The target is a methylase involved in ubiquinone/menaquinone biosynthesis, from Thermodesulfobacteriota.

Target sequence: MYKISPYQNYAKQYDQWFDENRQVYEAELRAVRSFIPERLCGLEIGAGTGRFAAPLGIQIGIEPVESMRKIARQRGVDVLGGQAECLPFKDSSFELVLMVTVICFVNDIYKTFTESYRVLSDGGTIVIGMIDSGSPLGQTYLKHKQNSLFYKQATFYSVDQILEIMREAGFTDFSFRQTIFNDISGITDSEIVSTGYEKGLFAVIHGKKN

Starting minibinder: MREYETEDRILELFRDEDGDYVVLVYSKKTGRLVAVAILSPNGKIVAIFYLSKNSRRRFVGKFDSVEEFWEDVKKRL

Co-folded model of the target and the binder:
Amino acid sequence: MYKISPYQNYAKQYDQWFDENRQVYEAELRAVRSFIPERLCGLEIGAGTGRFAAPLGIQIGIEPVESMRKIARQRGVDVLGGQAECLPFKDSSFELVLMVTVICFVNDIYKTFTESYRVLSDGGTIVIGMIDSGSPLGQTYLKHKQNSLFYKQATFYSVDQILEIMREAGFTDFSFRQTIFNDISGITDSEIVSTGYEKGLFAVIHGKKN
Amino acid sequence: MREYETEDRILELFRDEDGDYVVLVYSKKTGRLVAVAILSPNGKIVAIFYLSKNSRRRFVGKFDSVEEFWEDVKKRL
């Protein structure tokens, strides 16, 4: 995750964003939660400050940025240092792998999904939350990412690009949710969560290791 | 890198990229990760034990060496 230097310096500002944009965060969390079974042995890769792992009851996280890990630990998430491309876990260690807004920052997306597949048990679940470049708002983010403190270094993928990579890694049985259909600055009420992708800024992919 | 086995567990001790010592605890029966313990460079520990899907246990302590930390984790299993 070498594309993450702003997070090293601005972890508190990153975390505050979720409080300042509560309706966006809650919509994203609802979309992800719709695919998270109760009480699984789970891992969040790129756990950040623990804003998803904590409320979802995901026990273990990987986060390379020390300042982010400290905040996540204060939130009660058990986070190790490490890289998405080389996870320190044995094969089949987890029933669930979650990645939220992390795939845009990894250096080797193919190895990231290969490692995710490796550490999942047979019948395990993968859930990916992502900025969908195939959506109208996602195209706006792509065009203006140079003005973003946190997204300047990001590579924004479409859901179709991620699906191809996930299939190559061996994942099957895909399902989708999407949310954030309006400009973030105008969101004052709950955003809906719907099926599919390519219309909402935030997409969630559910897949299986069979 | 150190390994330790009990009748039903495998423990692995390693040092992560930031210099923290990490113990991973696996079930031999299922192969799944059931506990993690972390010792930071400042000697603080946040030890987290999952004994299955039932609960988390947290322990906070201070250790003068990785050897003390390792022996303590082994004792708690």

All structures and outcomes here are computed predictions, untested by experiment.

## Candidate 1: R58S

The binder's R58, on strand 6, formed a salt bridge with target D78. Modelled against the target, R58S showed a loss in affinity.

The serine made no lasting contact, although binder Y50 now rested on target I60. A short, neutral side chain probably could not replace the charge pairing. The starting design remained the incumbent.

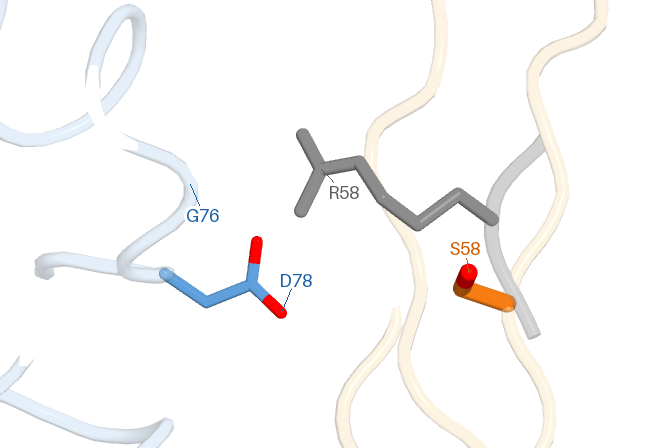
R58S near target G76 and D78, with the old side chain in gray, the new one in orange and target residues in blue. The close-ups each come from a single predicted structure, whose polar contacts are dashed; the text counts only contacts that most of the models share.

## Candidate 2: V36W

On strand 4, binder V36 sat against target I60. V36W appeared to improve predicted binding.

The tryptophan kept that contact, spread onto target Q59 and D78, and hydrogen-bonded to D78. Binder I38 also reached D78, and binder L51 met target C41. The indole's broad face and polar NH likely suited this partly greasy, partly charged surface, even though binder R56 came near the like-charged target R39. V36W became the incumbent.

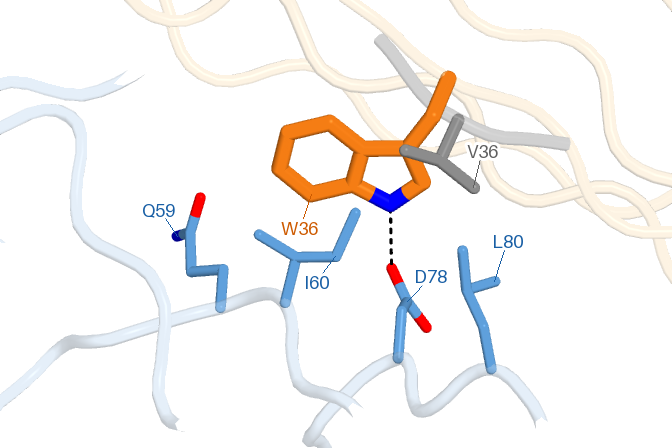
V36W with target Q59, I60, D78 and L80.

## Candidate 3: L33T + K53Y

Both mutations fell in binder loops. L33 nestled against target F89 and F94 and shared a backbone hydrogen bond with target S93, while K53 had one with target R39. The pair was expected to weaken the complex severely.

The binder could no longer be placed reliably on the target. Losing leucine's hydrophobic contact is a plausible cause, but K53Y may have contributed. Neither was kept.

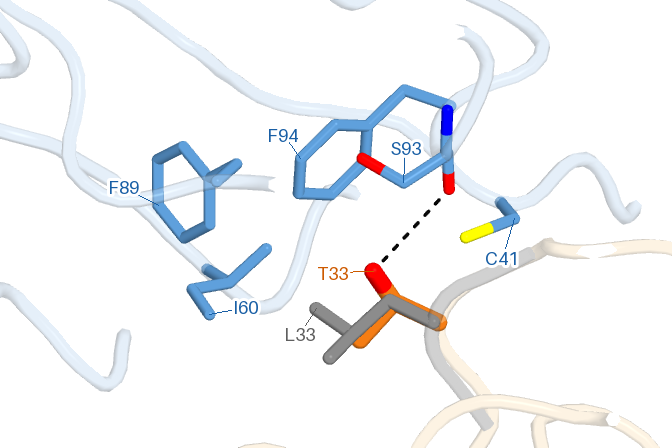
L33T with target C41, I60, F89, S93 and F94.

## Candidate 4: V46I

Binder V46, on strand 5, had no stable contact with the target. The V46I variant showed essentially no change in computed affinity.

Isoleucine found no partner either. Binder E3 regained a salt bridge to target K90, while binder K53 lost its bond to target R39 and binder R56 moved away from that arginine. The incumbent stayed.

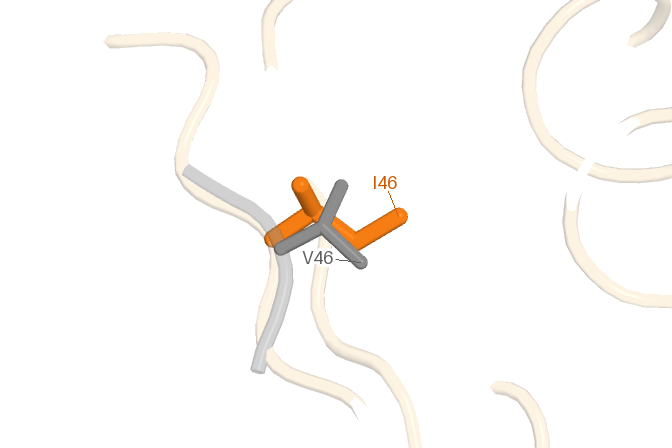
V46I, with no target residue close enough to draw.

## Candidate 5: D18G + I48N

The binder's loop residue D18 formed a salt bridge with target R69, and its I48, on strand 5, had no steady partner. Together, the mutations appeared to improve modelled binding.

G18 only grazed target R69 and G81, and N48 only brushed target Q59 and D78. However, binder E17 gained a backbone-to-backbone hydrogen bond with target G81, and binder Y50 bonded to Q59. Binder F49 and L51 lost their contacts with target Q59 and C41. Glycine may have let the loop settle against the target's backbone, but neither mutation was tested alone. Both were carried forward.

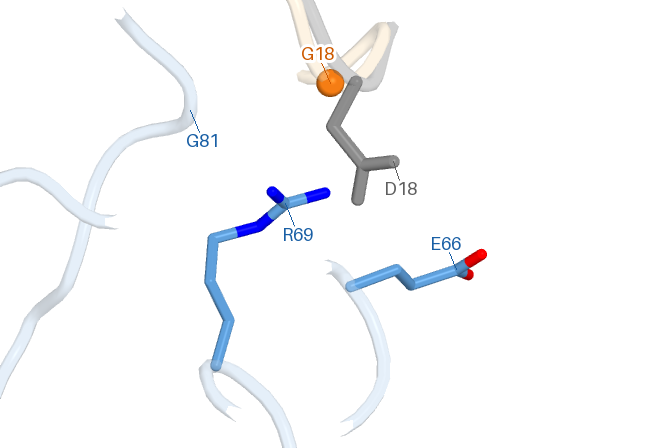
D18G with target E66, R69 and G81.

## Candidate 6: P41K + F49L

Neither P41, in a binder loop, nor F49, on strand 5, now engaged the target. The pair was expected to leave the complex about as strong as before.

K41 formed a salt bridge with target E66, while L49 stayed out of contact. An exposed charge pair may earn little because water competes for both partners. The incumbent held.

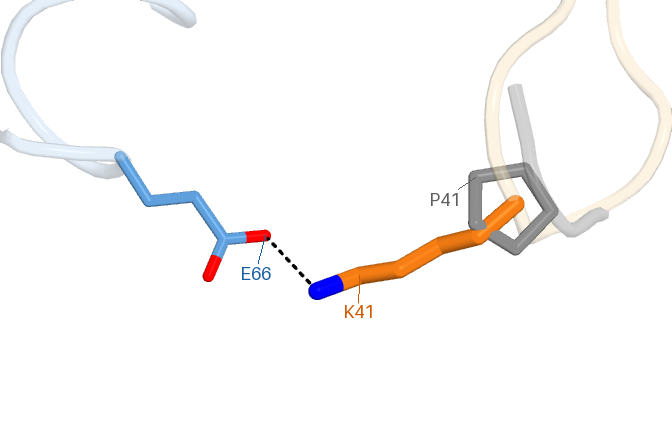
P41K with target E66.

## Candidate 7: Y26D + L33F + Y50I

Binder Y26, on strand 3, lay against target K90 and S93 and hydrogen-bonded to K90's backbone. Binder L33 touched target F89, S93 and F94, and binder Y50 bonded to target Q59. This variant showed a large loss in predicted affinity.

D26 still touched K90, and F33 reached target I60 as well as both phenylalanines, but I50 disengaged and each position lost its hydrogen bond. Binder E17 gained contact with target Q83 but lost its backbone bond, and binder E12 and R32 lost packing. The missing hydrogen bonds probably mattered, though no single mutation can be blamed. All were dropped.

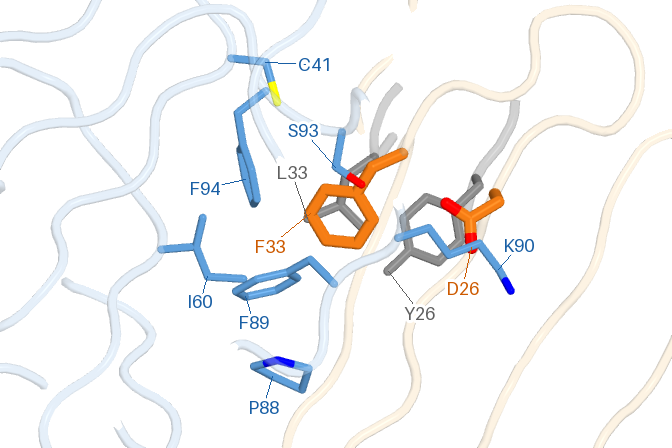
L33F and Y26D with target residues including I60, F89, K90, S93 and F94.

## Candidate 8: V46I

In the current incumbent, binder V46 just brushed target D78. Here too, V46I appeared to have little effect on predicted binding.

The isoleucine made no steady contact, suggesting that an extra carbon alone could not close the gap. Binder R32 gained a hydrogen bond to target S121, but the incumbent was retained.

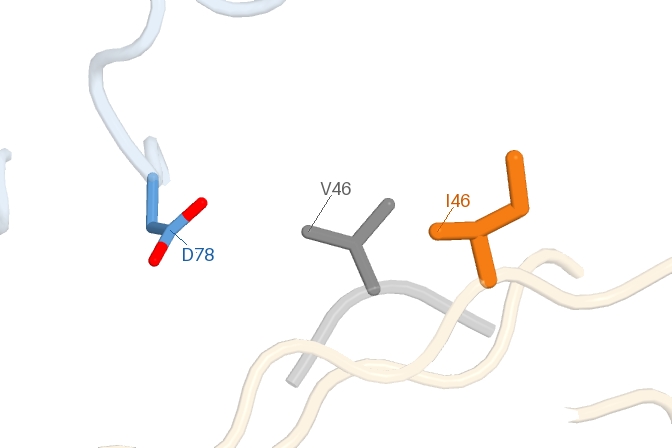
V46I with target D78.

## Candidate 9: L33K

This mutation changed only binder L33, the leucine against target F89 and F94. L33K was expected to weaken the complex greatly.

Lysine kept the backbone bond to target S93 and the contact with F94, but traded F89 for target I60. Binder N48 also gained a hydrogen bond to target D78. Burying a charge in this oily patch was probably costly. Together with the threonine and phenylalanine candidates, which carried other mutations, this suggests a preference for both leucine's greasiness and its shape. Leucine stayed.

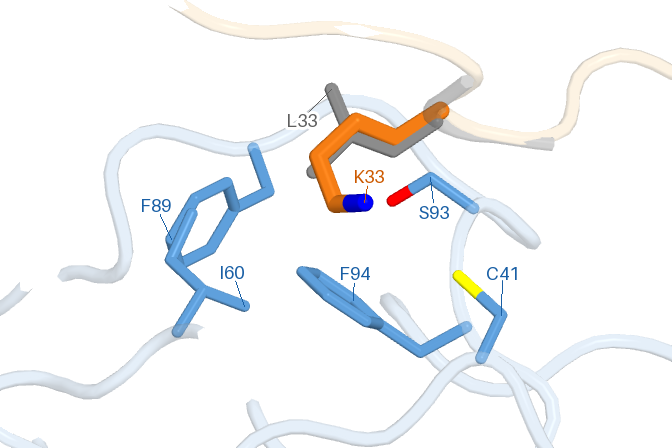
L33K with target C41, I60, F89, S93 and F94.

## Candidate 10: I45A + V46I + A47G

Of these neighbours on binder strand 5, only V46 touched the target, lightly, at D78. Modelled against the target, the variant showed a gain in affinity.

I46 now pressed against target R73 and D78, G47 grazed D78, and binder N48 hydrogen-bonded to it. A45 made no contact. Since V46I alone had been neutral, trimming its neighbours may have let the strand shift closer, although the individual contributions are unresolved. The triple mutant became the incumbent.

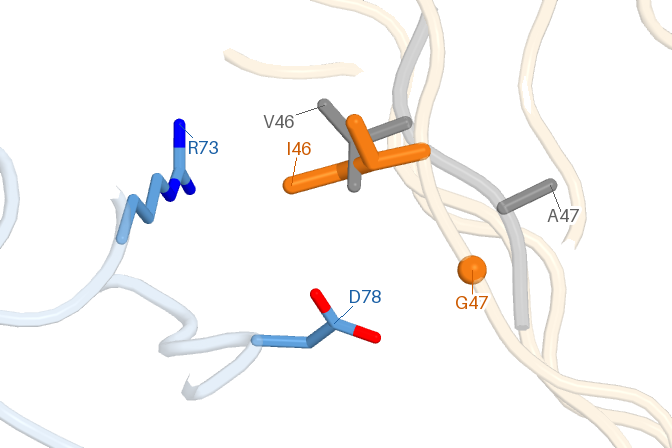
V46I and A47G with target R73 and D78.

## Candidate 11: P41K

Binder P41 still had no regular partner on the target. On its own, P41K appeared to make no real difference to modelled binding.

This time the lysine formed no salt bridge. Binder S40 gained a hydrogen bond to target R73 while binder R56 let go of target Q59, possibly an even trade. Proline was retained.

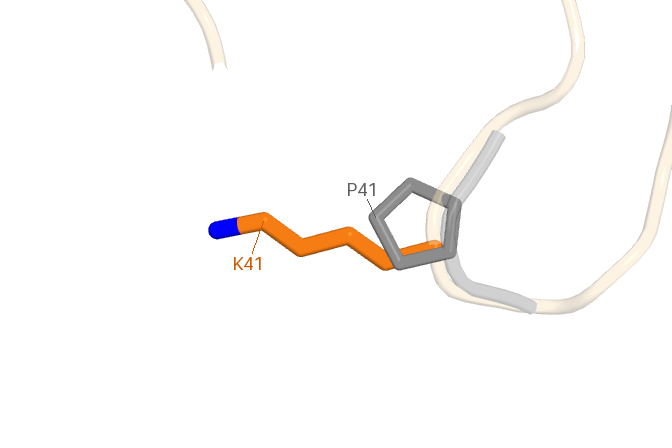
P41K, with no target residue near enough to show.

## Candidate 12: G61A

Binder G61, on strand 6, made no lasting target contact. G61A was expected to leave the strength of the complex essentially unchanged.

Alanine made none either. Binder I46 lost its contact with target R73, and binder N48 its bond to target D78, hinting that neither was crucial. The incumbent stood.

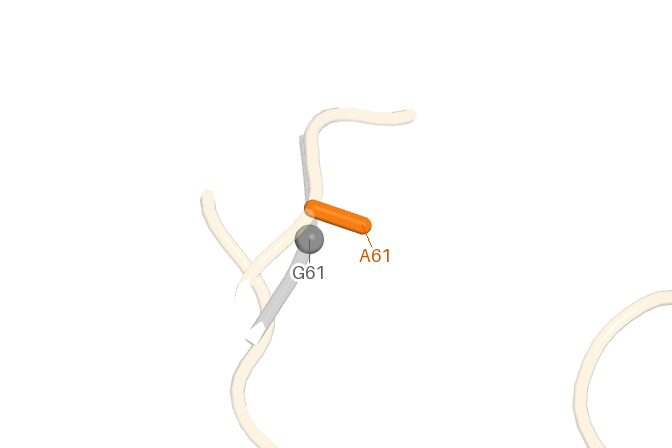
G61A, with no target residue within drawing range.

## Candidate 13: Y50F

Binder Y50 now leaned on target C41. The Y50F variant showed no appreciable change in computed affinity.

The phenylalanine lay against target Q59 instead, and binder R56 lost its packing there. The tyrosine hydroxyl therefore seemed dispensable in this design, but the mutation was not adopted.

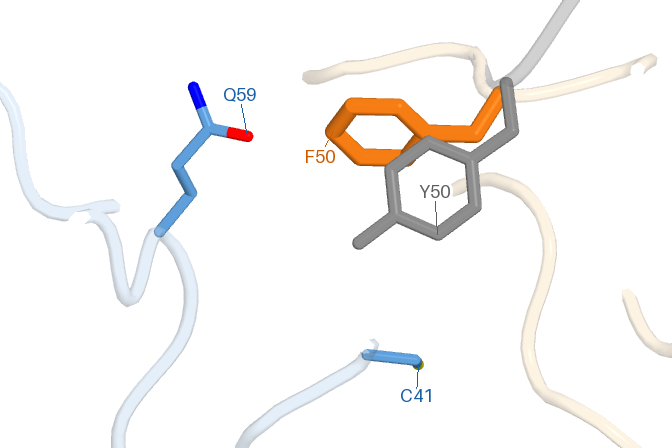
Y50F with target C41 and Q59.

## Candidate 14: L77V

L77, the binder's C-terminal residue, had no stable contact with the target. L77V appeared to have little effect on predicted binding.

Valine was equally uninvolved, which probably explains the result. The incumbent was unchanged.

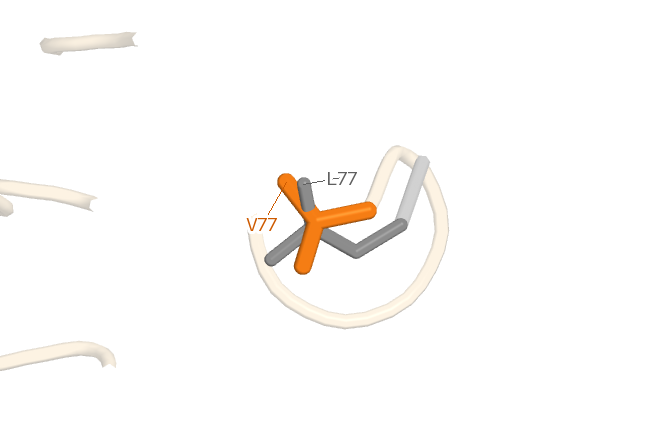
L77V, with no target residue close enough to draw.

## Candidate 15: Y21N + Y50F

Binder Y21, on strand 3, lacked a target partner, while binder Y50 touched target C41. The pair was expected to leave the complex about equally stable.

N21 made no contact, and F50 again moved onto target Q59 as binder R56 lost its packing there, perhaps an even exchange. Neither mutation was kept.

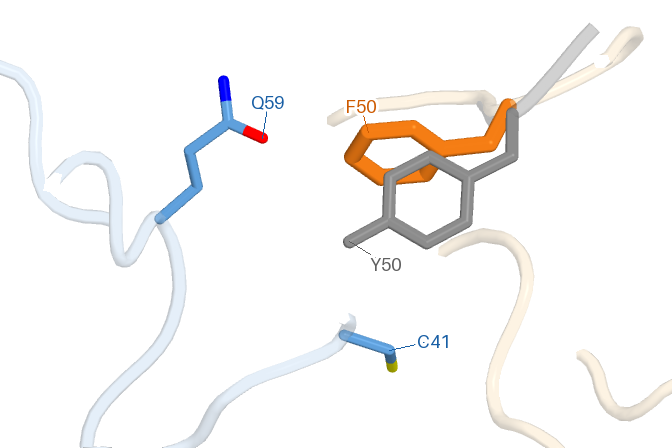
Y50F beside target C41 and Q59.

## Candidate 16: Y21N

Here binder Y21, which had no steady target contact, was changed alone. The variant's modelled affinity was about the same as the incumbent's.

Asparagine added no contacts and disturbed none, consistent with a side chain facing away from the interface. Tyrosine stayed.

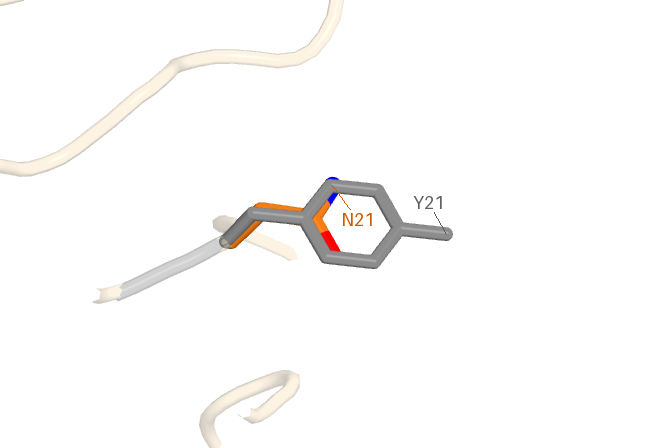
Y21N, with no target residue near enough to show.

## Candidate 17: L39Q + S52E + F69M

These binder positions, on strand 4, strand 5 and the helix respectively, had no lasting contact with the target. The combination appeared to leave predicted binding much as it was.

None of the new side chains engaged the target. Binder F14 picked up target L80, apparently to little benefit, and the incumbent remained.

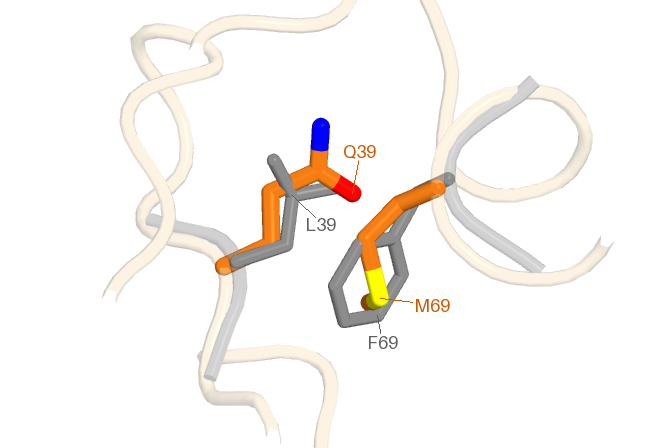
L39Q and F69M, with no target residue within drawing range.

## What the predictions favor

The best design was candidate 10, carrying D18G + V36W + I45A + V46I + A47G + I48N. It was predicted to bind far better than the starting design, with a confidently modelled interface.

Final sequence: MREYETEDRILELFRDEGGDYVVLVYSKKTGRLVAWAILSPNGKAIGNFYLSKNSRRRFVGKFDSVEEFWEDVKKRL

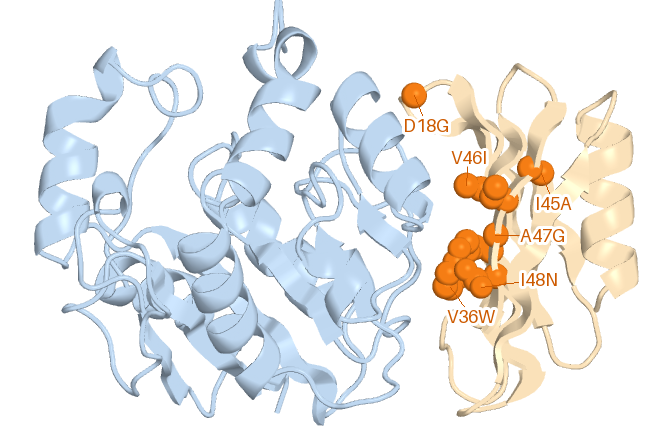
The final complex, with the target in pale blue, the binder in pale orange and side chains that differ from the start as orange spheres.

The predictions favor a hydrophobic centre, with leucine at binder position 33 by target F94 and tryptophan at 36 across target Q59, I60 and D78. Binder F14, V22, L24 and I38 covered target P88, L80 and F89, though they were never varied.

Around that centre, they favor hydrogen bonds to the target's backbone: binder D16 and E17 to target G81, Y26 to target K90, and L33 to target S93. Target D78 suits a positive partner at binder 58, with donors at 36 and 48. Small residues at binder 18, 45 and 47, and isoleucine at 46, were favored within combinations. Binder E12, D20 and R32 supplied salt bridges to target K90, R73 and E95, whose value went untested.

The predictions argue against a charge at binder 33, against shortening R58 to serine, and against combinations that sacrifice the backbone bonds at 26 and 33. Adding lysine at 41, or changing only residues away from the interface, brought no predicted gain.